Target, a group 1 truncated hemoglobin from Halomonadaceae: MHVHRYATPLLLALWLTGCAAQDATQPSLYTRLGGMSTIDNVVENMLYRVADDPEVVVFFANTNIDHFAEAFATQLCDISDGPCQYDGPPMDRAHQHMGINDAHFNRVVEYLADAMEEEGVPLAEQNELLGRLAPLYEDIMRRQ

Starting minibinder, 74 residues: MSREFSIEKHQRAIRRMRENGSGEEIERYIRALESIAGYLERRARRNGSSSRRLRRLRRALRELLIFLFFLLYF

The site is mostly helical. The binder's second helix lies across a hydrophobic patch formed by target Leu47, Ala51, Val57, Phe60 and Ile65, with target Glu44 and Asp66 at the edges. Its N-terminal loop and first helix meet target Asp52 and Pro54, and its third helix reaches target Tyr48. All structures and changes in binding here come from computation, not experiment. Each mutant is built on the best design so far, the incumbent, and compared with it.

The first mutant, Lys9→Tyr, leaves predicted binding about the same, so the starting design stays. The lysine forms a salt bridge with target Asp52 and a hydrogen bond to its backbone. Tyrosine keeps only the contact with target Pro54, which suggests that those polar links are dispensable here.

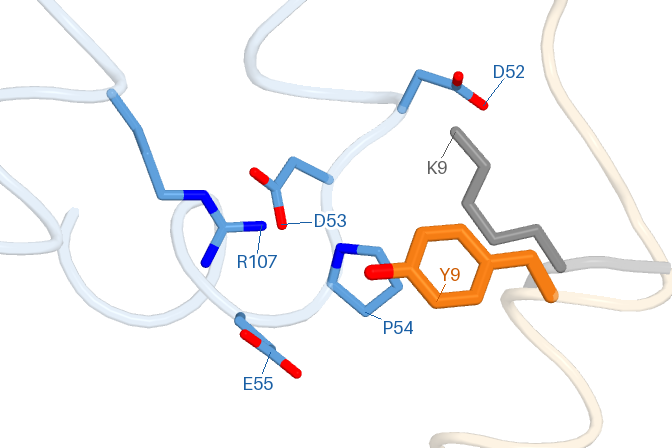
Lys9→Tyr near target Asp52 and Pro54, with the old side chain gray, the new one orange and target residues blue. Throughout, dashed lines are the polar contacts of just the one model drawn; the text goes by what most predictions agree on, which may be fewer bonds.

Glu25→Tyr with Ile36→Glu gives a large predicted loss. Binder Glu25 only grazes target Val58, whereas Ile36 nestles among target Leu47, Ala51 and Ile65. The mutant cannot be placed reliably on the target. Burying a carboxylate in that greasy patch is the likelier cause, though the replacements are not separated.

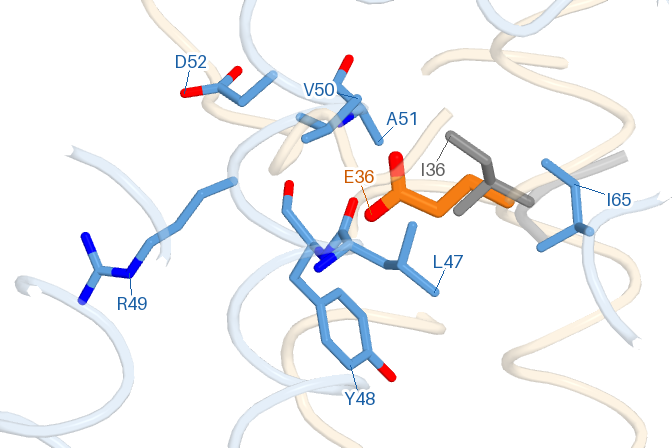
Ile36→Glu, overlaid on the incumbent's pose, near target Leu47, Ala51 and Ile65.

Tyr39→Phe makes no real predicted difference and is not kept. Either ring rests against target Leu47, Ile65, Asp66 and Ala69, so the hydroxyl appears to add little.

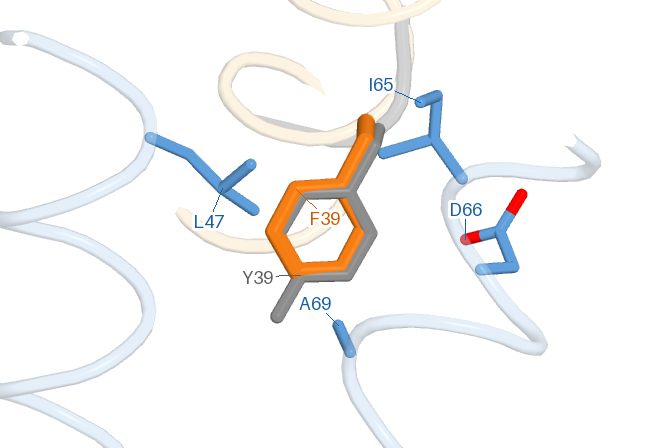
Tyr39→Phe beside target Leu47, Ile65, Asp66 and Ala69.

With Phe5→Tyr, Lys9→Ala and Leu40→Tyr together, predicted binding is weaker. Binder Tyr40 keeps leucine's contacts with target Glu44 and Tyr48 and adds hydrogen bonds to their backbones. However, binder residue 5 leaves target Ala51 and Asp52, Ala9 cannot bond to that aspartate, and Ile36 slips off target Leu47. The new bonds apparently fail to pay for these losses.

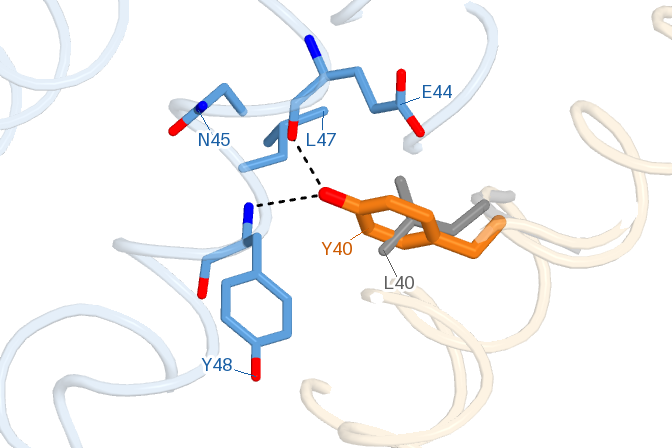
Leu40→Tyr beside target Glu44, Leu47 and Tyr48.

Ser6→Ile plus Met17→Gln is predicted to impair binding. The backbone hydrogen bond from binder residue 6 to target Asp52 gives way to simple packing, while Gln17 merely brushes target Val58. Binder Phe5 also loses its hold on the target, and Lys9 its salt bridge, so a bulky branched side chain may be unsettling the loop.

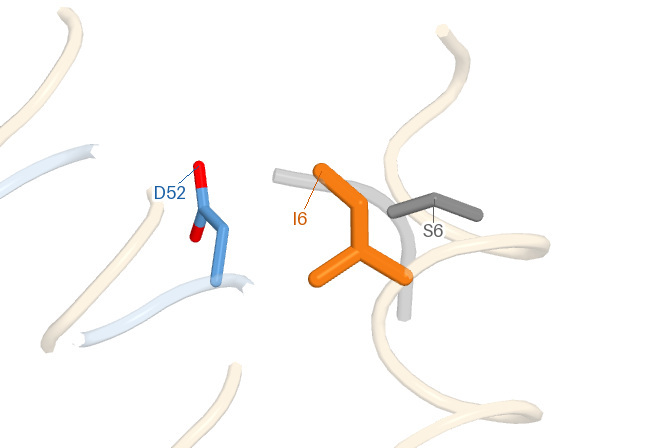
Ser6→Ile next to target Asp52.

Combining Ala32→Gln, Tyr39→Glu and Arg46→Phe makes predicted binding much weaker. Binder Gln32 keeps alanine's contacts, reaches target Ile65 and hydrogen-bonds to the backbones of target Phe60 and Thr63. But Glu39 gives up target Leu47 and puts a negative charge beside target Asp66, whose salt bridge with binder Arg42 disappears. Binder residue 46 has no steady contact either way. Charge repulsion is a plausible, unproven explanation.

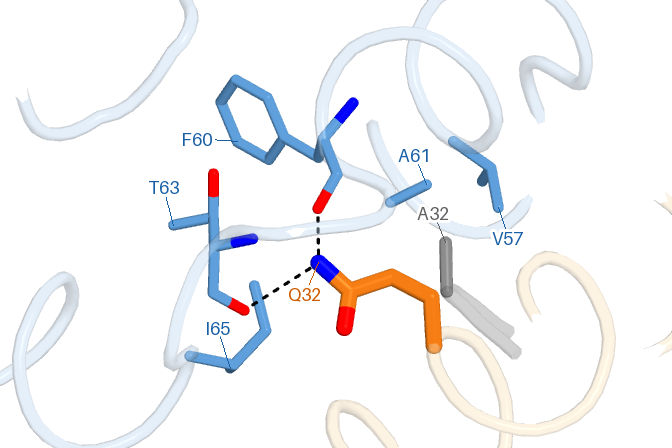
Ala32→Gln among target Val57, Phe60, Ala61, Thr63 and Ile65.

Tyr29→Ala brings a predicted gain and becomes the incumbent. The tyrosine leans on target Pro54, Val57 and Val58, while alanine hardly reaches even Val58. Lost contacts do not explain an improvement. Perhaps the ring crowds the interface, or alanine's strong helix preference steadies the second helix.

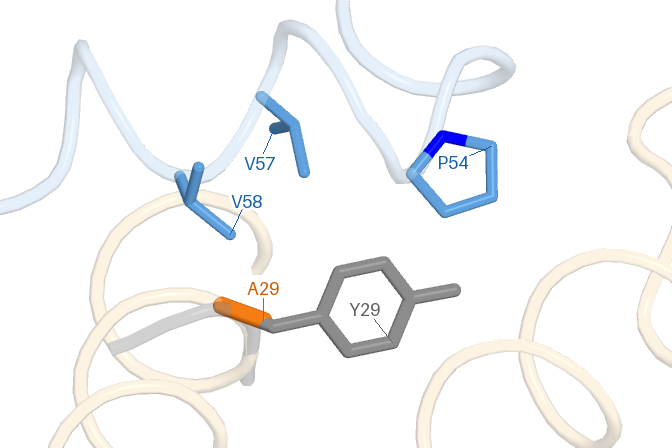
Tyr29→Ala facing target Pro54, Val57 and Val58.

Next come Ser22→Asp and Glu25→Gln, and predicted binding is stronger, so both are carried forward. Binder residue 22 stays clear of the target, and residue 25 still just skims target Val58. Nearby, binder Arg28 now lies against Val58 and hydrogen-bonds to its backbone. The benefit may therefore be indirect, and neither replacement can claim it alone.

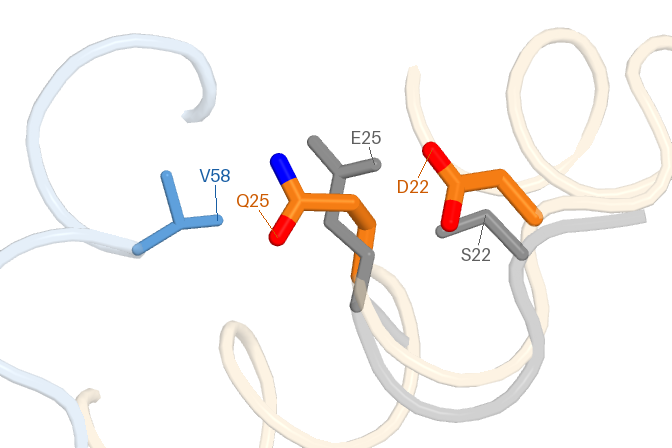
Glu25→Gln and Ser22→Asp, shown with target Val58.

Arg3→Lys, Ser6→Asn and Lys9→Arg leave the prediction essentially level, and the incumbent holds. Binder residue 3 loses its salt bridge to target Glu118 and remains near the like-charged target Arg49. Asn6 preserves the backbone hydrogen bond to target Asp52. At position 9, the salt bridge shifts from target Asp52 to Asp53, and the arginine approaches the positive charge of target Arg107.

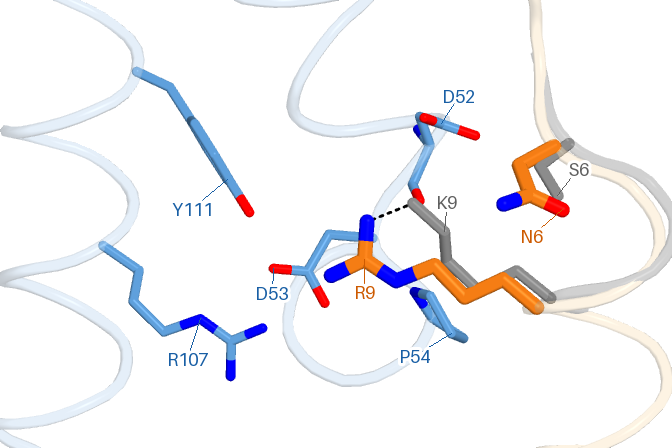
Lys9→Arg and Ser6→Asn near target Asp52, Asp53, Pro54 and Arg107.

The mutant carrying Arg3→His, Ala13→Glu and Leu40→Lys is predicted to impair binding severely. In the incumbent, these positions meet target Glu118, Pro54 and the Glu44/Tyr48 pair, respectively. The mutant has no trustworthy modelled pose, so its contacts cannot be read. Putting charges at two positions that make nonpolar contact could be costly, since each would have to shed water.

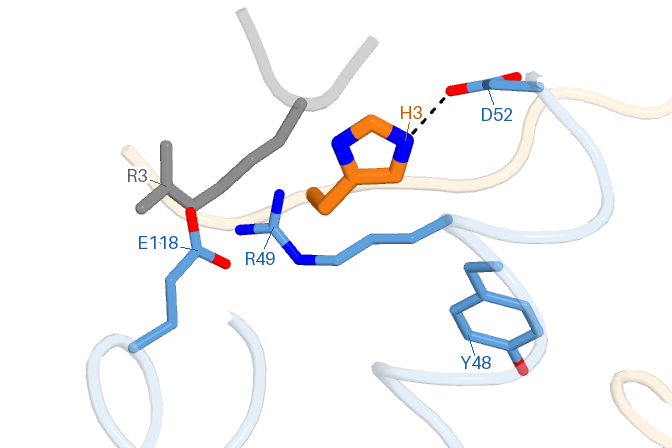
Arg3→His near target Tyr48, Arg49, Asp52 and Glu118.

A large predicted loss follows from Ser6→Leu, Lys9→Met and Leu33→Met. Binder residues 6 and 9 both drop their bonds to target Asp52, and Phe5 comes away too. Met33 still touches target Val57 but no longer Ala51. Much of the N-terminal grip seems to release at once, which may matter more than any one bond.

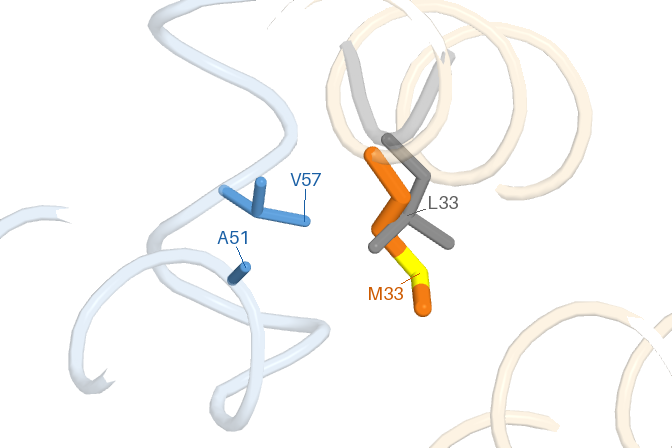
Leu33→Met beside target Ala51 and Val57.

For Ser6→Tyr, Leu33→Tyr and Leu54→Ser, predicted binding is far weaker. Binder Tyr6 trades the hydrogen bond to target Asp52 for one to the backbone of target Ala51, and binder Phe5 again detaches. Tyr33 keeps target Val57 but misses Ala51, and Ser54 loses leucine's faint touch on target Tyr48. Bulk at position 6 is a recurring suspect, although position 33 could share the blame.

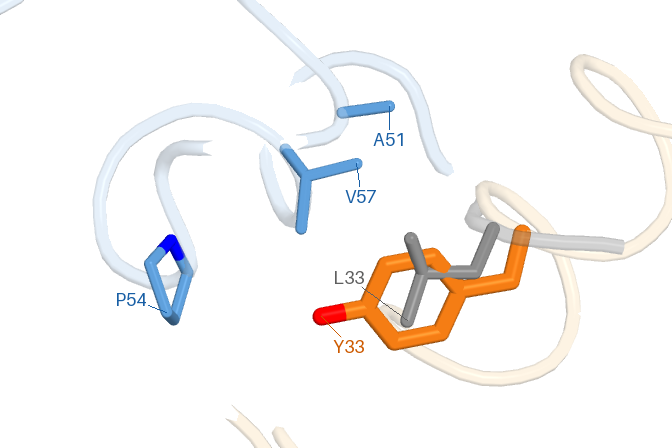
Leu33→Tyr near target Ala51, Pro54 and Val57.

Ile36→Val alone is predicted to impair binding. Valine, one carbon shorter, still meets target Leu47 and Ile65 but falls short of Ala51. Binder Leu33 also parts from target Val57, and Arg28 stops resting on target Val58. Being hydrophobic seems insufficient here: the side chain must also fill the space.

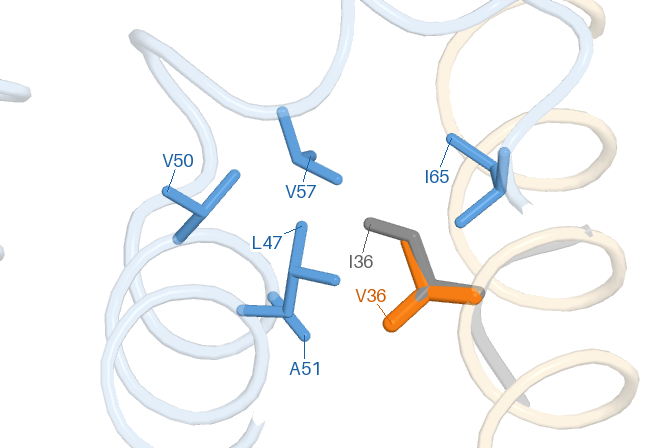
Ile36→Val among target Leu47, Ala51, Val57 and Ile65.

Arg3→Ser, Gln25→Arg and Ala32→Asn add up to a steep predicted loss. Binder Ser3 abandons target Glu118, while Arg25 settles against target Val58. Asn32 hydrogen-bonds to the backbones of target Val57 and Phe60 but loses contact with Ala61, and binder Arg31 loses its bond to that alanine's backbone. A larger residue 32 may displace this stretch of helix, though the other replacements cloud the picture.

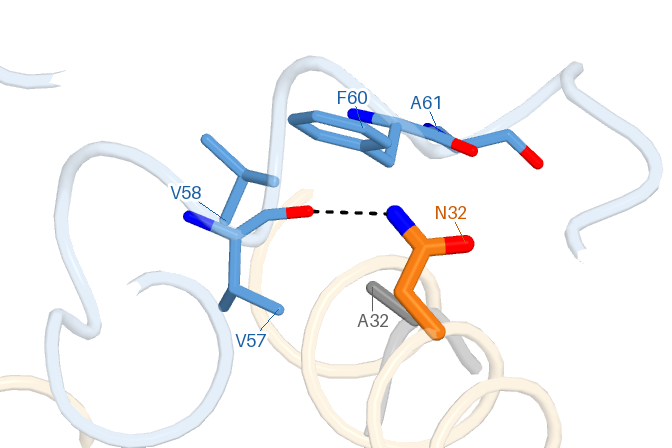
Ala32→Asn beside target Val57, Phe60 and Ala61.

Arg3→Lys, Lys9→Arg and Leu40→Met are predicted to improve binding, and this mutant takes over as the incumbent. Binder Lys3 leaves target Glu118 to lie along target Tyr48, Arg49 and Asp52, with a backbone hydrogen bond to Tyr48 and a salt bridge to Asp52. Arg9 and Met40 keep their predecessors' partners. Binder Phe5 gains target Tyr48, while binder Tyr39 and Arg53 pick up target Glu44.

Lys3 and Arg9 gave no predicted gain earlier alongside Asn6, so context appears to matter. Flexible methionine may let the neighbors settle, but it is never tested alone.

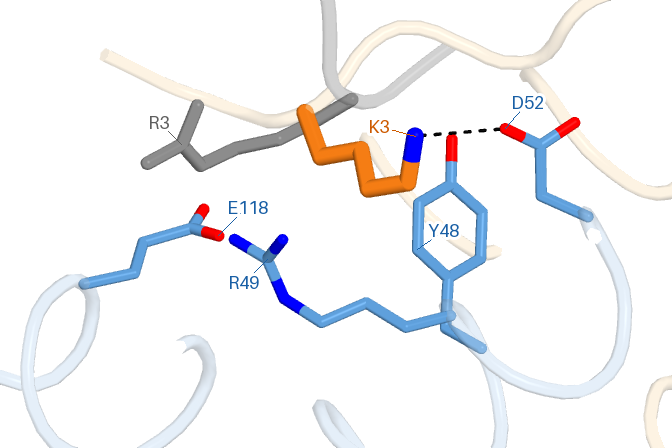
Arg3→Lys near target Tyr48, Arg49, Asp52 and Glu118.

Predicted binding barely moves with Arg56→Gln, which is not adopted. The arginine only grazes target Tyr48, and glutamine hydrogen-bonds to it. A bond at the rim may be worth little more than the bonds to water it replaces.

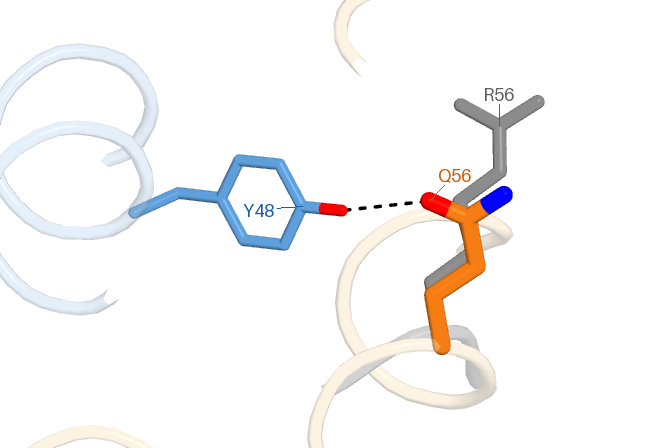
Arg56→Gln next to target Tyr48.

Lys3→Asn, Ala32→Ile and Tyr39→Phe produce a predicted loss. Binder Asn3 gives up all of lysine's contacts. Ile32 extends to target Ile65, but binder Arg31 loses its hydrogen bonds to target Ala61 and Asn62. Phe39 keeps the ring's contacts and was neutral alone in the starting design, so positions 3 and 32 are the likelier sources.

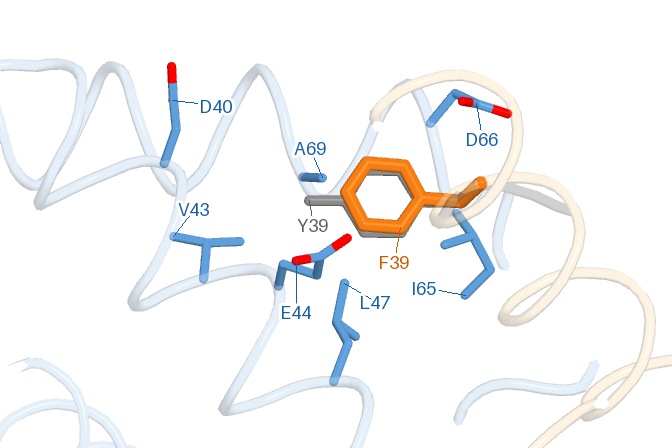
Tyr39→Phe among target Glu44, Leu47, Ile65, Asp66 and Ala69.

Ala32→Gly is neutral for predicted binding, and alanine stays. Glycine scarcely touches target Val57, Phe60 and Ala61, but binder Arg28, Arg31 and Leu57 gain contact with target Val58, Ala61 and Ala51, respectively. Staying small may matter more here than making contact.

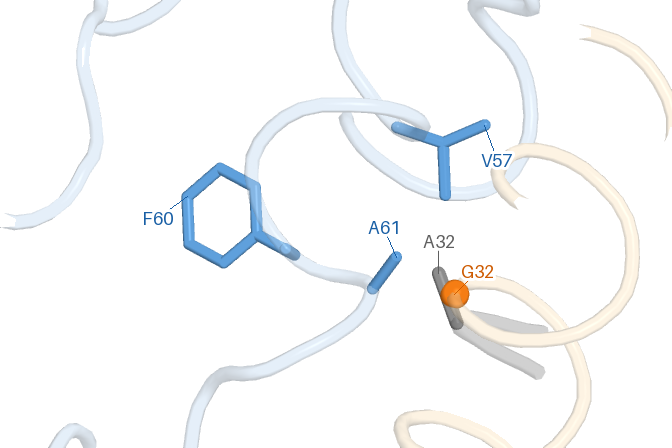
Ala32→Gly facing target Val57, Phe60 and Ala61.

The best design overall carries Arg3→Lys, Lys9→Arg, Ser22→Asp, Glu25→Gln, Tyr29→Ala and Leu40→Met. Its predicted binding is far stronger than that of the starting design, and its interface is modelled with confidence.

Final sequence: MSKEFSIERHQRAIRRMRENGDGEQIERAIRALESIAGYMERRARRNGSSSRRLRRLRRALRELLIFLFFLLYF

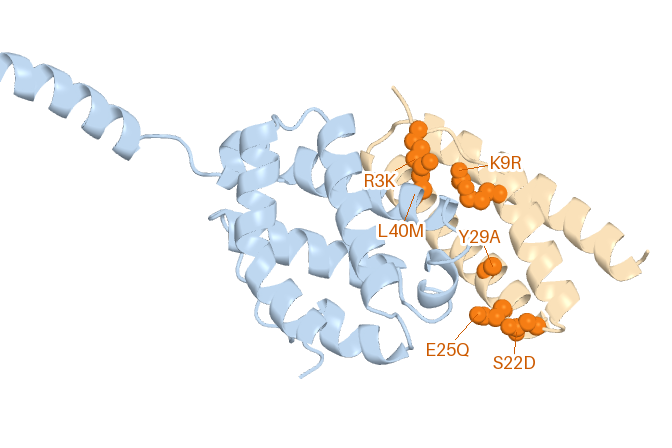
The final complex, with the target pale blue, the binder pale orange and side chains that differ from the start as orange spheres.

Against this target, the predictions favor a well-fitted hydrophobic face on the binder's second helix. Position 36 does best with isoleucine spanning target Leu47, Ala51 and Ile65, and position 39 accepts tyrosine or phenylalanine. Alanine beats tyrosine at 29. On evidence from combined replacements, the predictions also favor leucine at 33, methionine at 40 against target Glu44 and Tyr48, and a tiny residue at 32.

Around target Asp52, they favor binder Phe5 and a small polar residue at 6. Lys3 and Arg9 supply salt bridges there in the best design, although position 9 tolerates tyrosine. Binder Arg42, Arg43 and Arg53 complement target Asp66, Glu44 and Glu118, but are never varied.

The predictions argue against shortening Ile36 and, less directly, against acids at binder positions 36 and 39, bulk at 6 and 32, and stripping the polar contacts around target Asp52 all at once. Extra hydrogen bonds alone are a poor guide, since several mutants gain them with no predicted benefit.